Designing a minibinder for a putative Se/S carrier protein

One tyrosine stands out at this site: it sits on a target helix, with the starting binder's side chains gathered around its ring. The target is the putative Se/S carrier protein-like domain-containing protein of Alkaliphilus metalliredigens, possibly just one domain of it. None of these binders has been made or tested; structures and outcomes alike are computed.

Target: MSGGDQMYEKLIHQEYYLMVFHSKSYVVQLYQYLRRNYENKFDLISTPCRLKAGCSYSLRFYQLDDLNIIKNILAEQPQHFSTTKGVVYLSQRVNKRRTFTKIETI

Starting binder, 90 residues: MSKLEEFIRRIALEGMRYRNEINAHMVESMSPEERERYREELKRITMNAIRELGFTKEELKEYRKDILDELAAFLNPFQIEAIKEALEEA

Predicted starting complex, target first:
Amino acid sequence: MSGGDQMYEKLIHQEYYLMVFHSKSYVVQLYQYLRRNYENKFDLISTPCRLKAGCSYSLRFYQLDDLNIIKNILAEQPQHFSTTKGVVYLSQRVNKRRTFTKIETI
Amino acid sequence: MSKLEEFIRRIALEGMRYRNEINAHMVESMSPEERERYREELKRITMNAIRELGFTKEELKEYRKDILDELAAFLNPFQIEAIKEALEEA
Repeated sequence: MSGGDQMYEKLIHQEYYLMVFHSKSYVVQLYQYLRRNYENKFDLISTPCRLKAGCSYSLRFYQLDDLNIIKNILAEQPQHFSTTKGVVYLSQRVNKRRTFTKIETI
Repeated sequence: MSKLEEFIRRIALEGMRYRNEINAHMVESMSPEERERYREELKRITMNAIRELGFTKEELKEYRKDILDELAAFLNPFQIEAIKEALEEA
């Protein structure tokens, strides 16, 4: 089994959290800030089609406590984003299928 | 393993080779020519897998969202866009 095969087997079973935003205009900017200030805690991924119509981006993270980083940044914004709310999911692999369970709406 | 499962596994493995060598930061610093080369290579790999595994156009339309949703966990958004393009062109 190659190193890529081992990584695939690890990643297919990995649990993670996914924050899906209602508006995509802010997500890339937020990701760039998170990358600079909280290295290795957040990934930018394409939002699964089943969670939102159309193409968009979401933030992946691996510790639920790291959601507080996102919440604090959003609270510090000079303007309130009435359309910038989002949903946090827990992503798990159940019976060979990736599932998404809503855990919080922000 | 179904041909859909094998397709997803193959594309994930090929894409992760690039992800380990080229991350999102490197993509942002790449020239347009370099980005186009990487996009075309991943599209070529995807098209070859479609042909080799025997997918029809109707199957691709049916499975498109499932393919993209499963691959999103393994690949960055630049890679997902390239695969989406390949699925549309096939």

That tyrosine is target Y8. Every substitution is in the binder, and each design is built on and compared with the current lead, initially the starting binder.

If R9M and K84R were the only differences, would predicted binding remain the same? Result: Yes, roughly. On helix 1, methionine keeps arginine's packing against target Y8 but cannot form its salt bridges to target D5 and E9. Position 84 loses a faint touch on target C55. The pose shifts, and new contacts elsewhere may compensate. Neither substitution is kept.

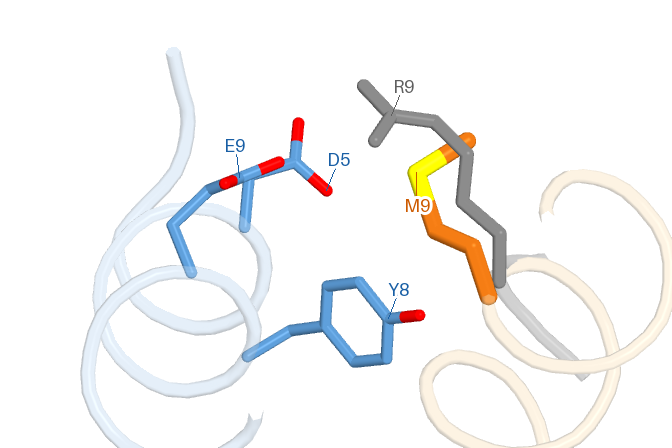
R9M beside target D5, Y8 and E9, with the old side chain gray, the new one orange and target residues blue. Here and below, any dashes link polar atoms that lie close in one sampled model; the text goes by what most predictions agree on, which may be fewer bonds.

Do A12G and E81K improve or worsen predicted binding? Result: They worsen it. Glycine lacks the methyl group that rests on target Y8, and it tends to loosen helices. Position 81 stops grazing target C55. Either change could be responsible.

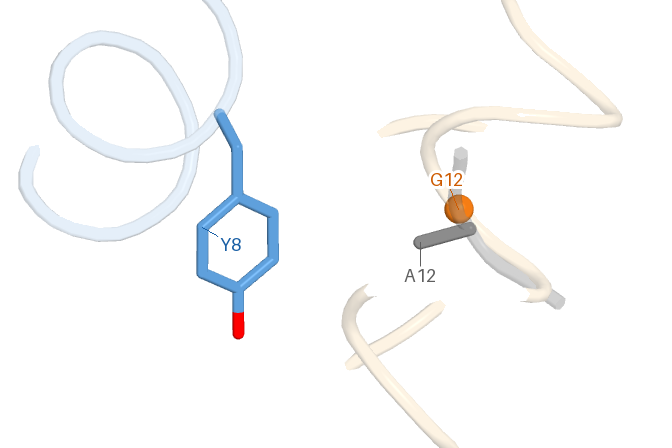
A12G beside target Y8.

Is the design with R9K and K65E expected to outperform the current lead? Result: Yes, it outperforms. Lysine still packs on target Y8 and pairs with target E9, though not D5. On helix 4, position 65 trades packing on target C49 for a salt bridge to target R50. As the pose shifts, binder E5 and D66 also find positive partners, suggesting a better charge match. Both substitutions carry forward, sharing the credit.

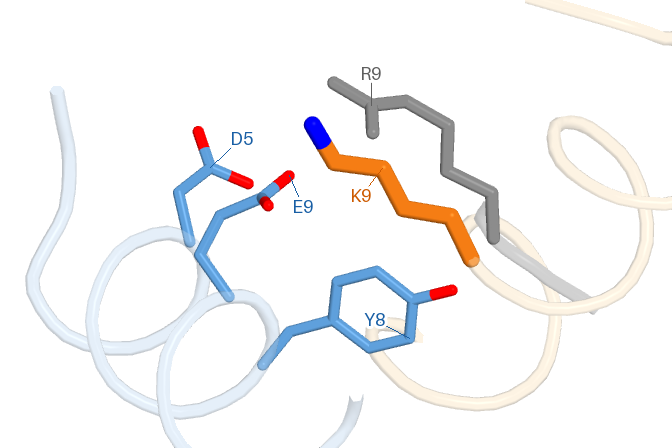
R9K beside target D5, Y8 and E9.

What is H25Y likely to do to binding? Result: Likely nothing. Histidine on helix 2 has no lasting contact, while tyrosine reaches target V28. The added packing seems to count for little, and H25 stays.

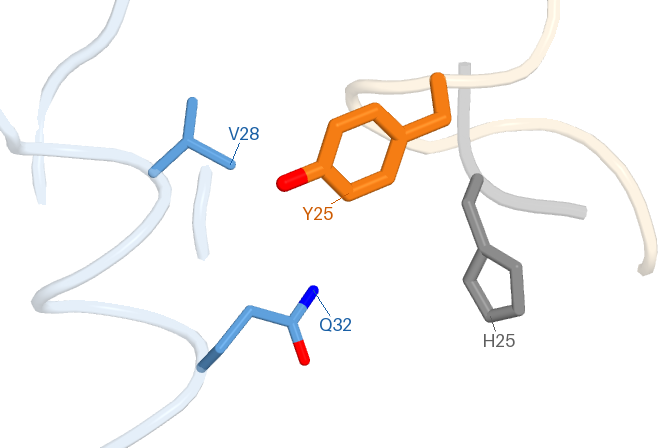
H25Y near target V28 and Q32, with the old binder overlaid on the new pose.

Is I80W predicted to be an improvement? Result: No, a step backward. On helix 5, isoleucine only brushes target S46 and C49, whereas tryptophan packs against both. But binder A72 loses its backbone hydrogen bond to target S46, and binder E70 its salt bridge to target R98. The bulky ring may displace helix 4.

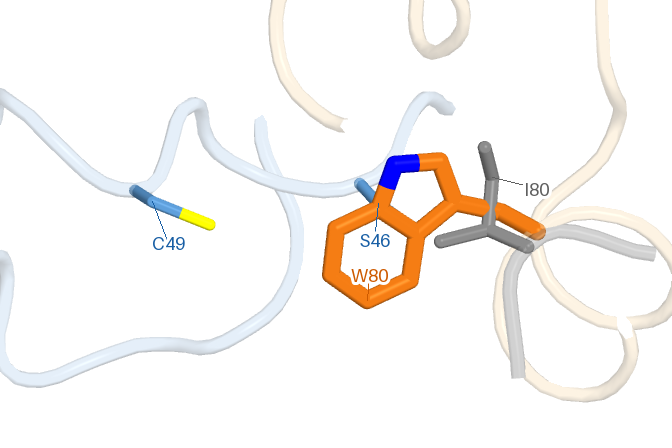
I80W near target S46 and C49, with the old binder overlaid on the new pose.

Good or bad for modelled binding: R19Y with P77V? Result: Very bad. Position 19 loses only a marginal contact with target L44. Proline on helix 5 nestles against target S46, S56 and Y57; valine keeps Y57 and picks up target I45, but leaves both serines. That looks the larger disturbance, although the pairing prevents a firm verdict.

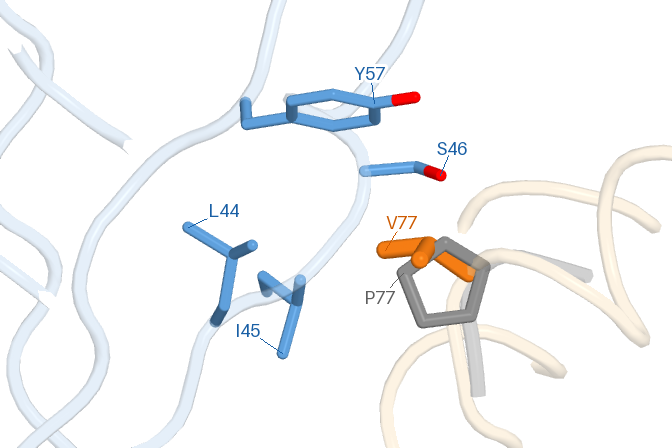
P77V among target L44, I45, S46 and Y57, with the old binder overlaid on the new pose.

With N76Y as the only difference, would computed binding stay the same? Result: No, it would increase. This loop position gives up a backbone hydrogen bond to target S46 and packs on target Y57, a natural partner for another aromatic ring. Binder E28 gains a hydrogen bond to that same tyrosine, and binder P77 and E81 settle against target C55. A snugger fit here plausibly explains the gain. This design becomes the current lead.

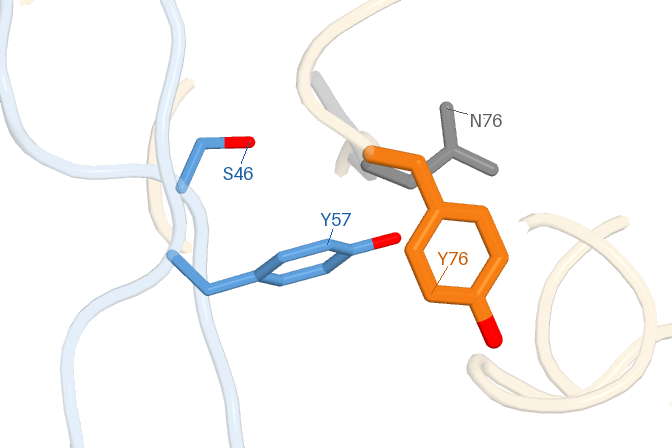
N76Y beside target S46 and Y57.

Do E5W and E28Q help or harm predicted binding? Result: They harm it greatly. Tryptophan on helix 1 packs against target I12, R93 and K96 but forfeits the salt bridge to K96. Glutamine on helix 2 loses the hydrogen bond to target Y57. Extra packing apparently cannot make up for removing these two acids.

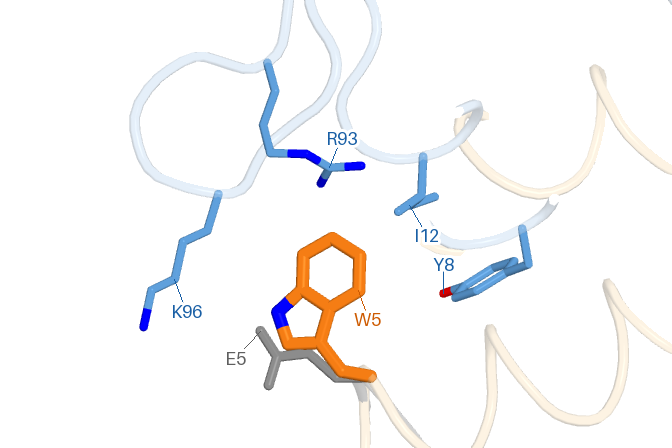
E5W among target Y8, I12, R93 and K96.

Does I80F outperform the current lead in the prediction? Result: No, they perform alike. Phenylalanine packs on target S46 and C49, which isoleucine merely skims, but binder Y76 and P77 lose some of their packing. Gains and losses may cancel, and I80 stays.

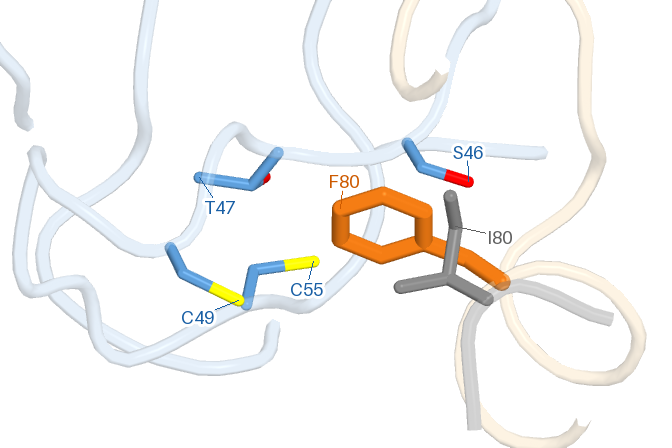
I80F near target S46, T47, C49 and C55.

What are A72P and P77N likely to do to binding? Result: Likely diminish it sharply. Position 72 keeps its backbone hydrogen bond and packing at target S46. Asparagine at 77 even adds hydrogen bonds to target S46 and S56, though binder E28 loses its bond to target Y57. The local contacts hardly explain the drop; moving a proline may strain the backbone.

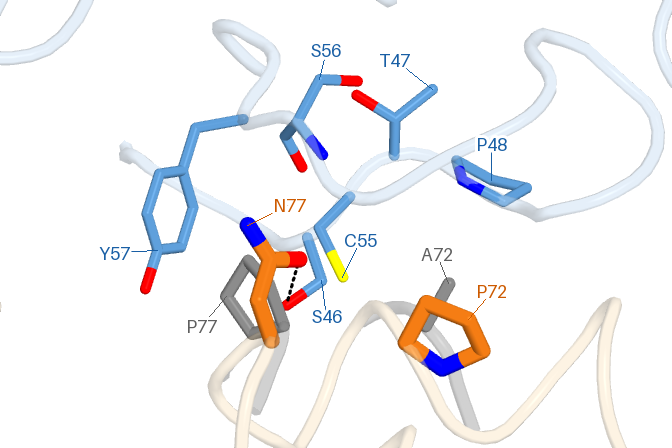
P77N and A72P beside target S46, T47, P48, C55, S56 and Y57.

Are R19H and E28K predicted to improve on the current lead? Result: No, they set it back. Histidine loses arginine's hydrogen bond to the backbone of target L44. Lysine cannot accept a hydrogen bond as glutamate can, and it leaves target Y57, as does binder Y76. Either substitution may have loosened this patch.

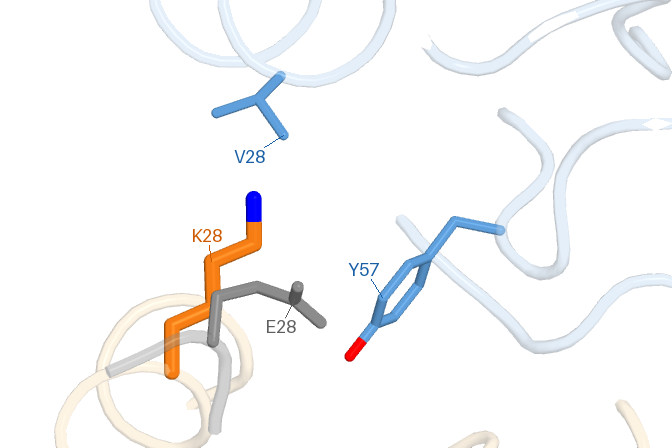
E28K near target V28 and Y57.

Good or bad for expected binding: F74I with P77M? Result: Bad, by a wide margin. Phenylalanine on helix 4 covers target Y8, L11 and I12, and the smaller isoleucine misses I12. Methionine retains target S46 and Y57 but loses C55 and S56. Both patches seem to fit less well.

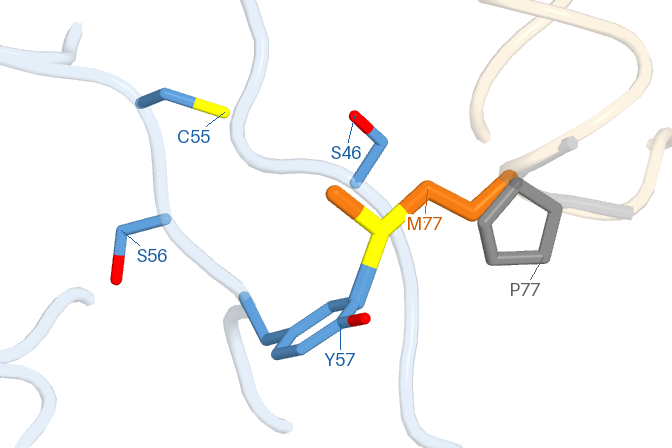
P77M near target S46, C55, S56 and Y57, with the old binder overlaid on the new pose.

If only P77L were introduced, would predicted binding hold steady? Result: No, it would fall steeply. Leucine keeps all of proline's partners and adds a backbone hydrogen bond to target S46, yet binder E28 and Y76 lose their respective hydrogen bond and packing with target Y57. This lone substitution suggests that proline's compact, rigid ring matters, perhaps by shaping the start of helix 5.

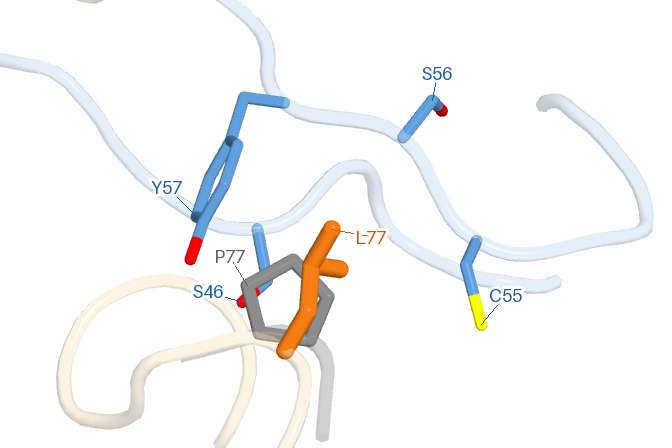
P77L against target S46, C55, S56 and Y57.

Do M16V and P77H improve or worsen modelled binding? Result: They worsen it markedly. The shorter valine on helix 1 touches target M7 but no longer Y8. Histidine hydrogen-bonds to target S46 while abandoning C55 and S56. The blame cannot be divided, but the outcome again fits a preference for proline.

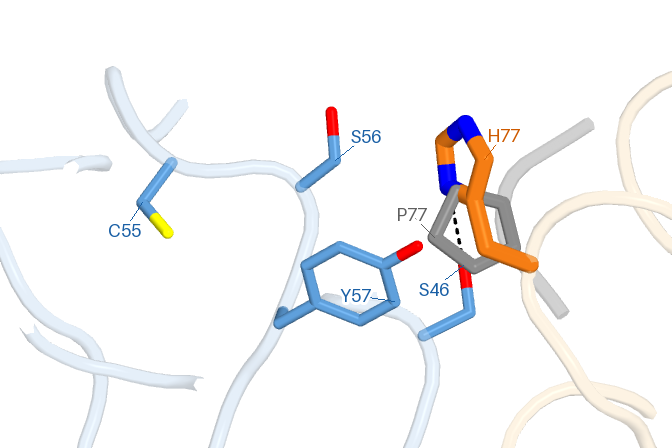
P77H near target S46, C55, S56 and Y57.

Is the design with V27R and A73L expected to beat the current lead? Result: No, it underperforms badly. Position 27 loses a light contact with target Y57. On helix 4, leucine presses against target I12 and Y16, where alanine only skims the surface. Binder R19 loses its bond to target L44 and approaches the like-charged target R60. Crowding at 73 is one possible cause.

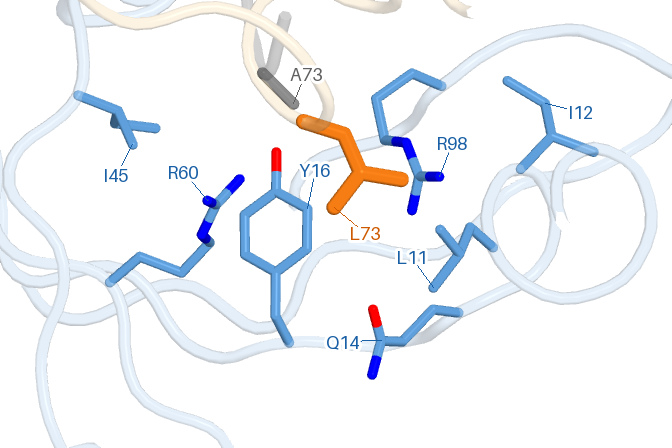
A73L among target L11, I12, Q14, Y16, I45, R60 and R98.

What are E28R and D69N likely to do to binding? Result: Likely weaken it severely. Arginine leaves target Y57. On helix 4, asparagine hydrogen-bonds to the backbone of target C49 and R50, but loses aspartate's salt bridge to R50 and its packing on target R98. Removing acids probably suits this arginine-rich target poorly.

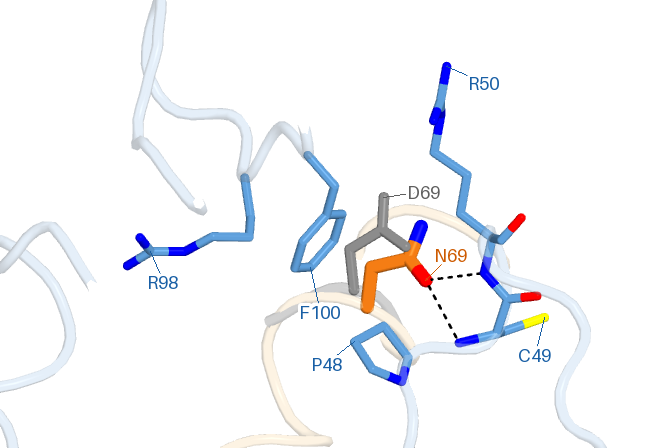
D69N among target P48, C49, R50, R98 and F100.

Is L13M predicted to be an improvement? Result: No, roughly equal. Leucine on helix 1 rests on target G4, and the longer methionine also reaches target D5. That extra touch appears unimportant, so L13 stays.

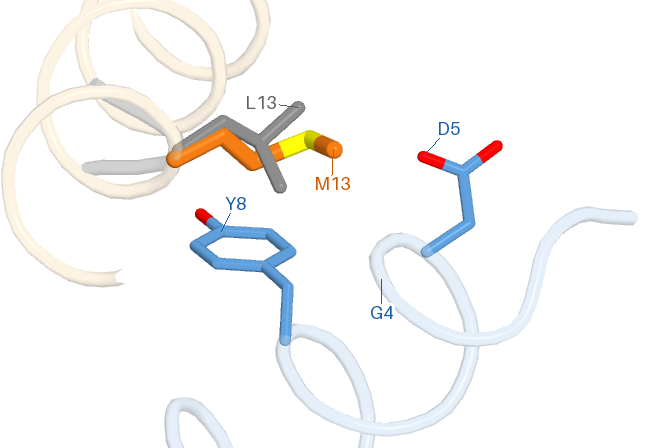
L13M near target G4, D5 and Y8.

The best design overall carries R9K, K65E and N76Y. Its predicted binding is far better than the starting binder's, and its interface is modelled with confidence.

Final binder: MSKLEEFIKRIALEGMRYRNEINAHMVESMSPEERERYREELKRITMNAIRELGFTKEELKEYREDILDELAAFLYPFQIEAIKEALEEA

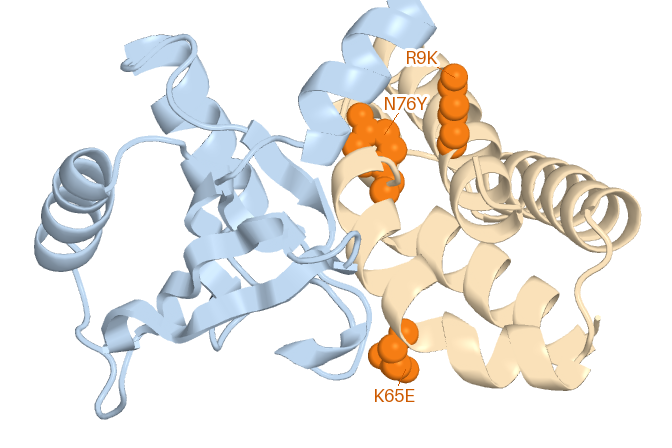
The final complex, with the target pale blue, the binder pale orange and side chains that differ from the start as orange spheres.

So what does this target want? The predictions favor proline at binder position 77 and tyrosine at 76, both against target Y57, with E28 hydrogen-bonding to it and the backbone of A72 bonded to target S46. They favor nonpolar cover for target Y8 from A12, M16 and F74, with K9 reaching a nearby acid. Acids at 5, 66, 69 and 70 suit target K96, R97, R50, R93 and R98; E65 belongs to a favored pair, though its own salt bridge does not persist. Much of this rests on modelled contacts and paired substitutions, with the clearest evidence at 76 and 77.

The predictions argue against replacing P77 or placing tryptophan at 80 and, less certainly, against enlarging A73 or removing the acids at 5, 28 and 69. Extra contact alone, as at 13 and 25, brings no predicted gain.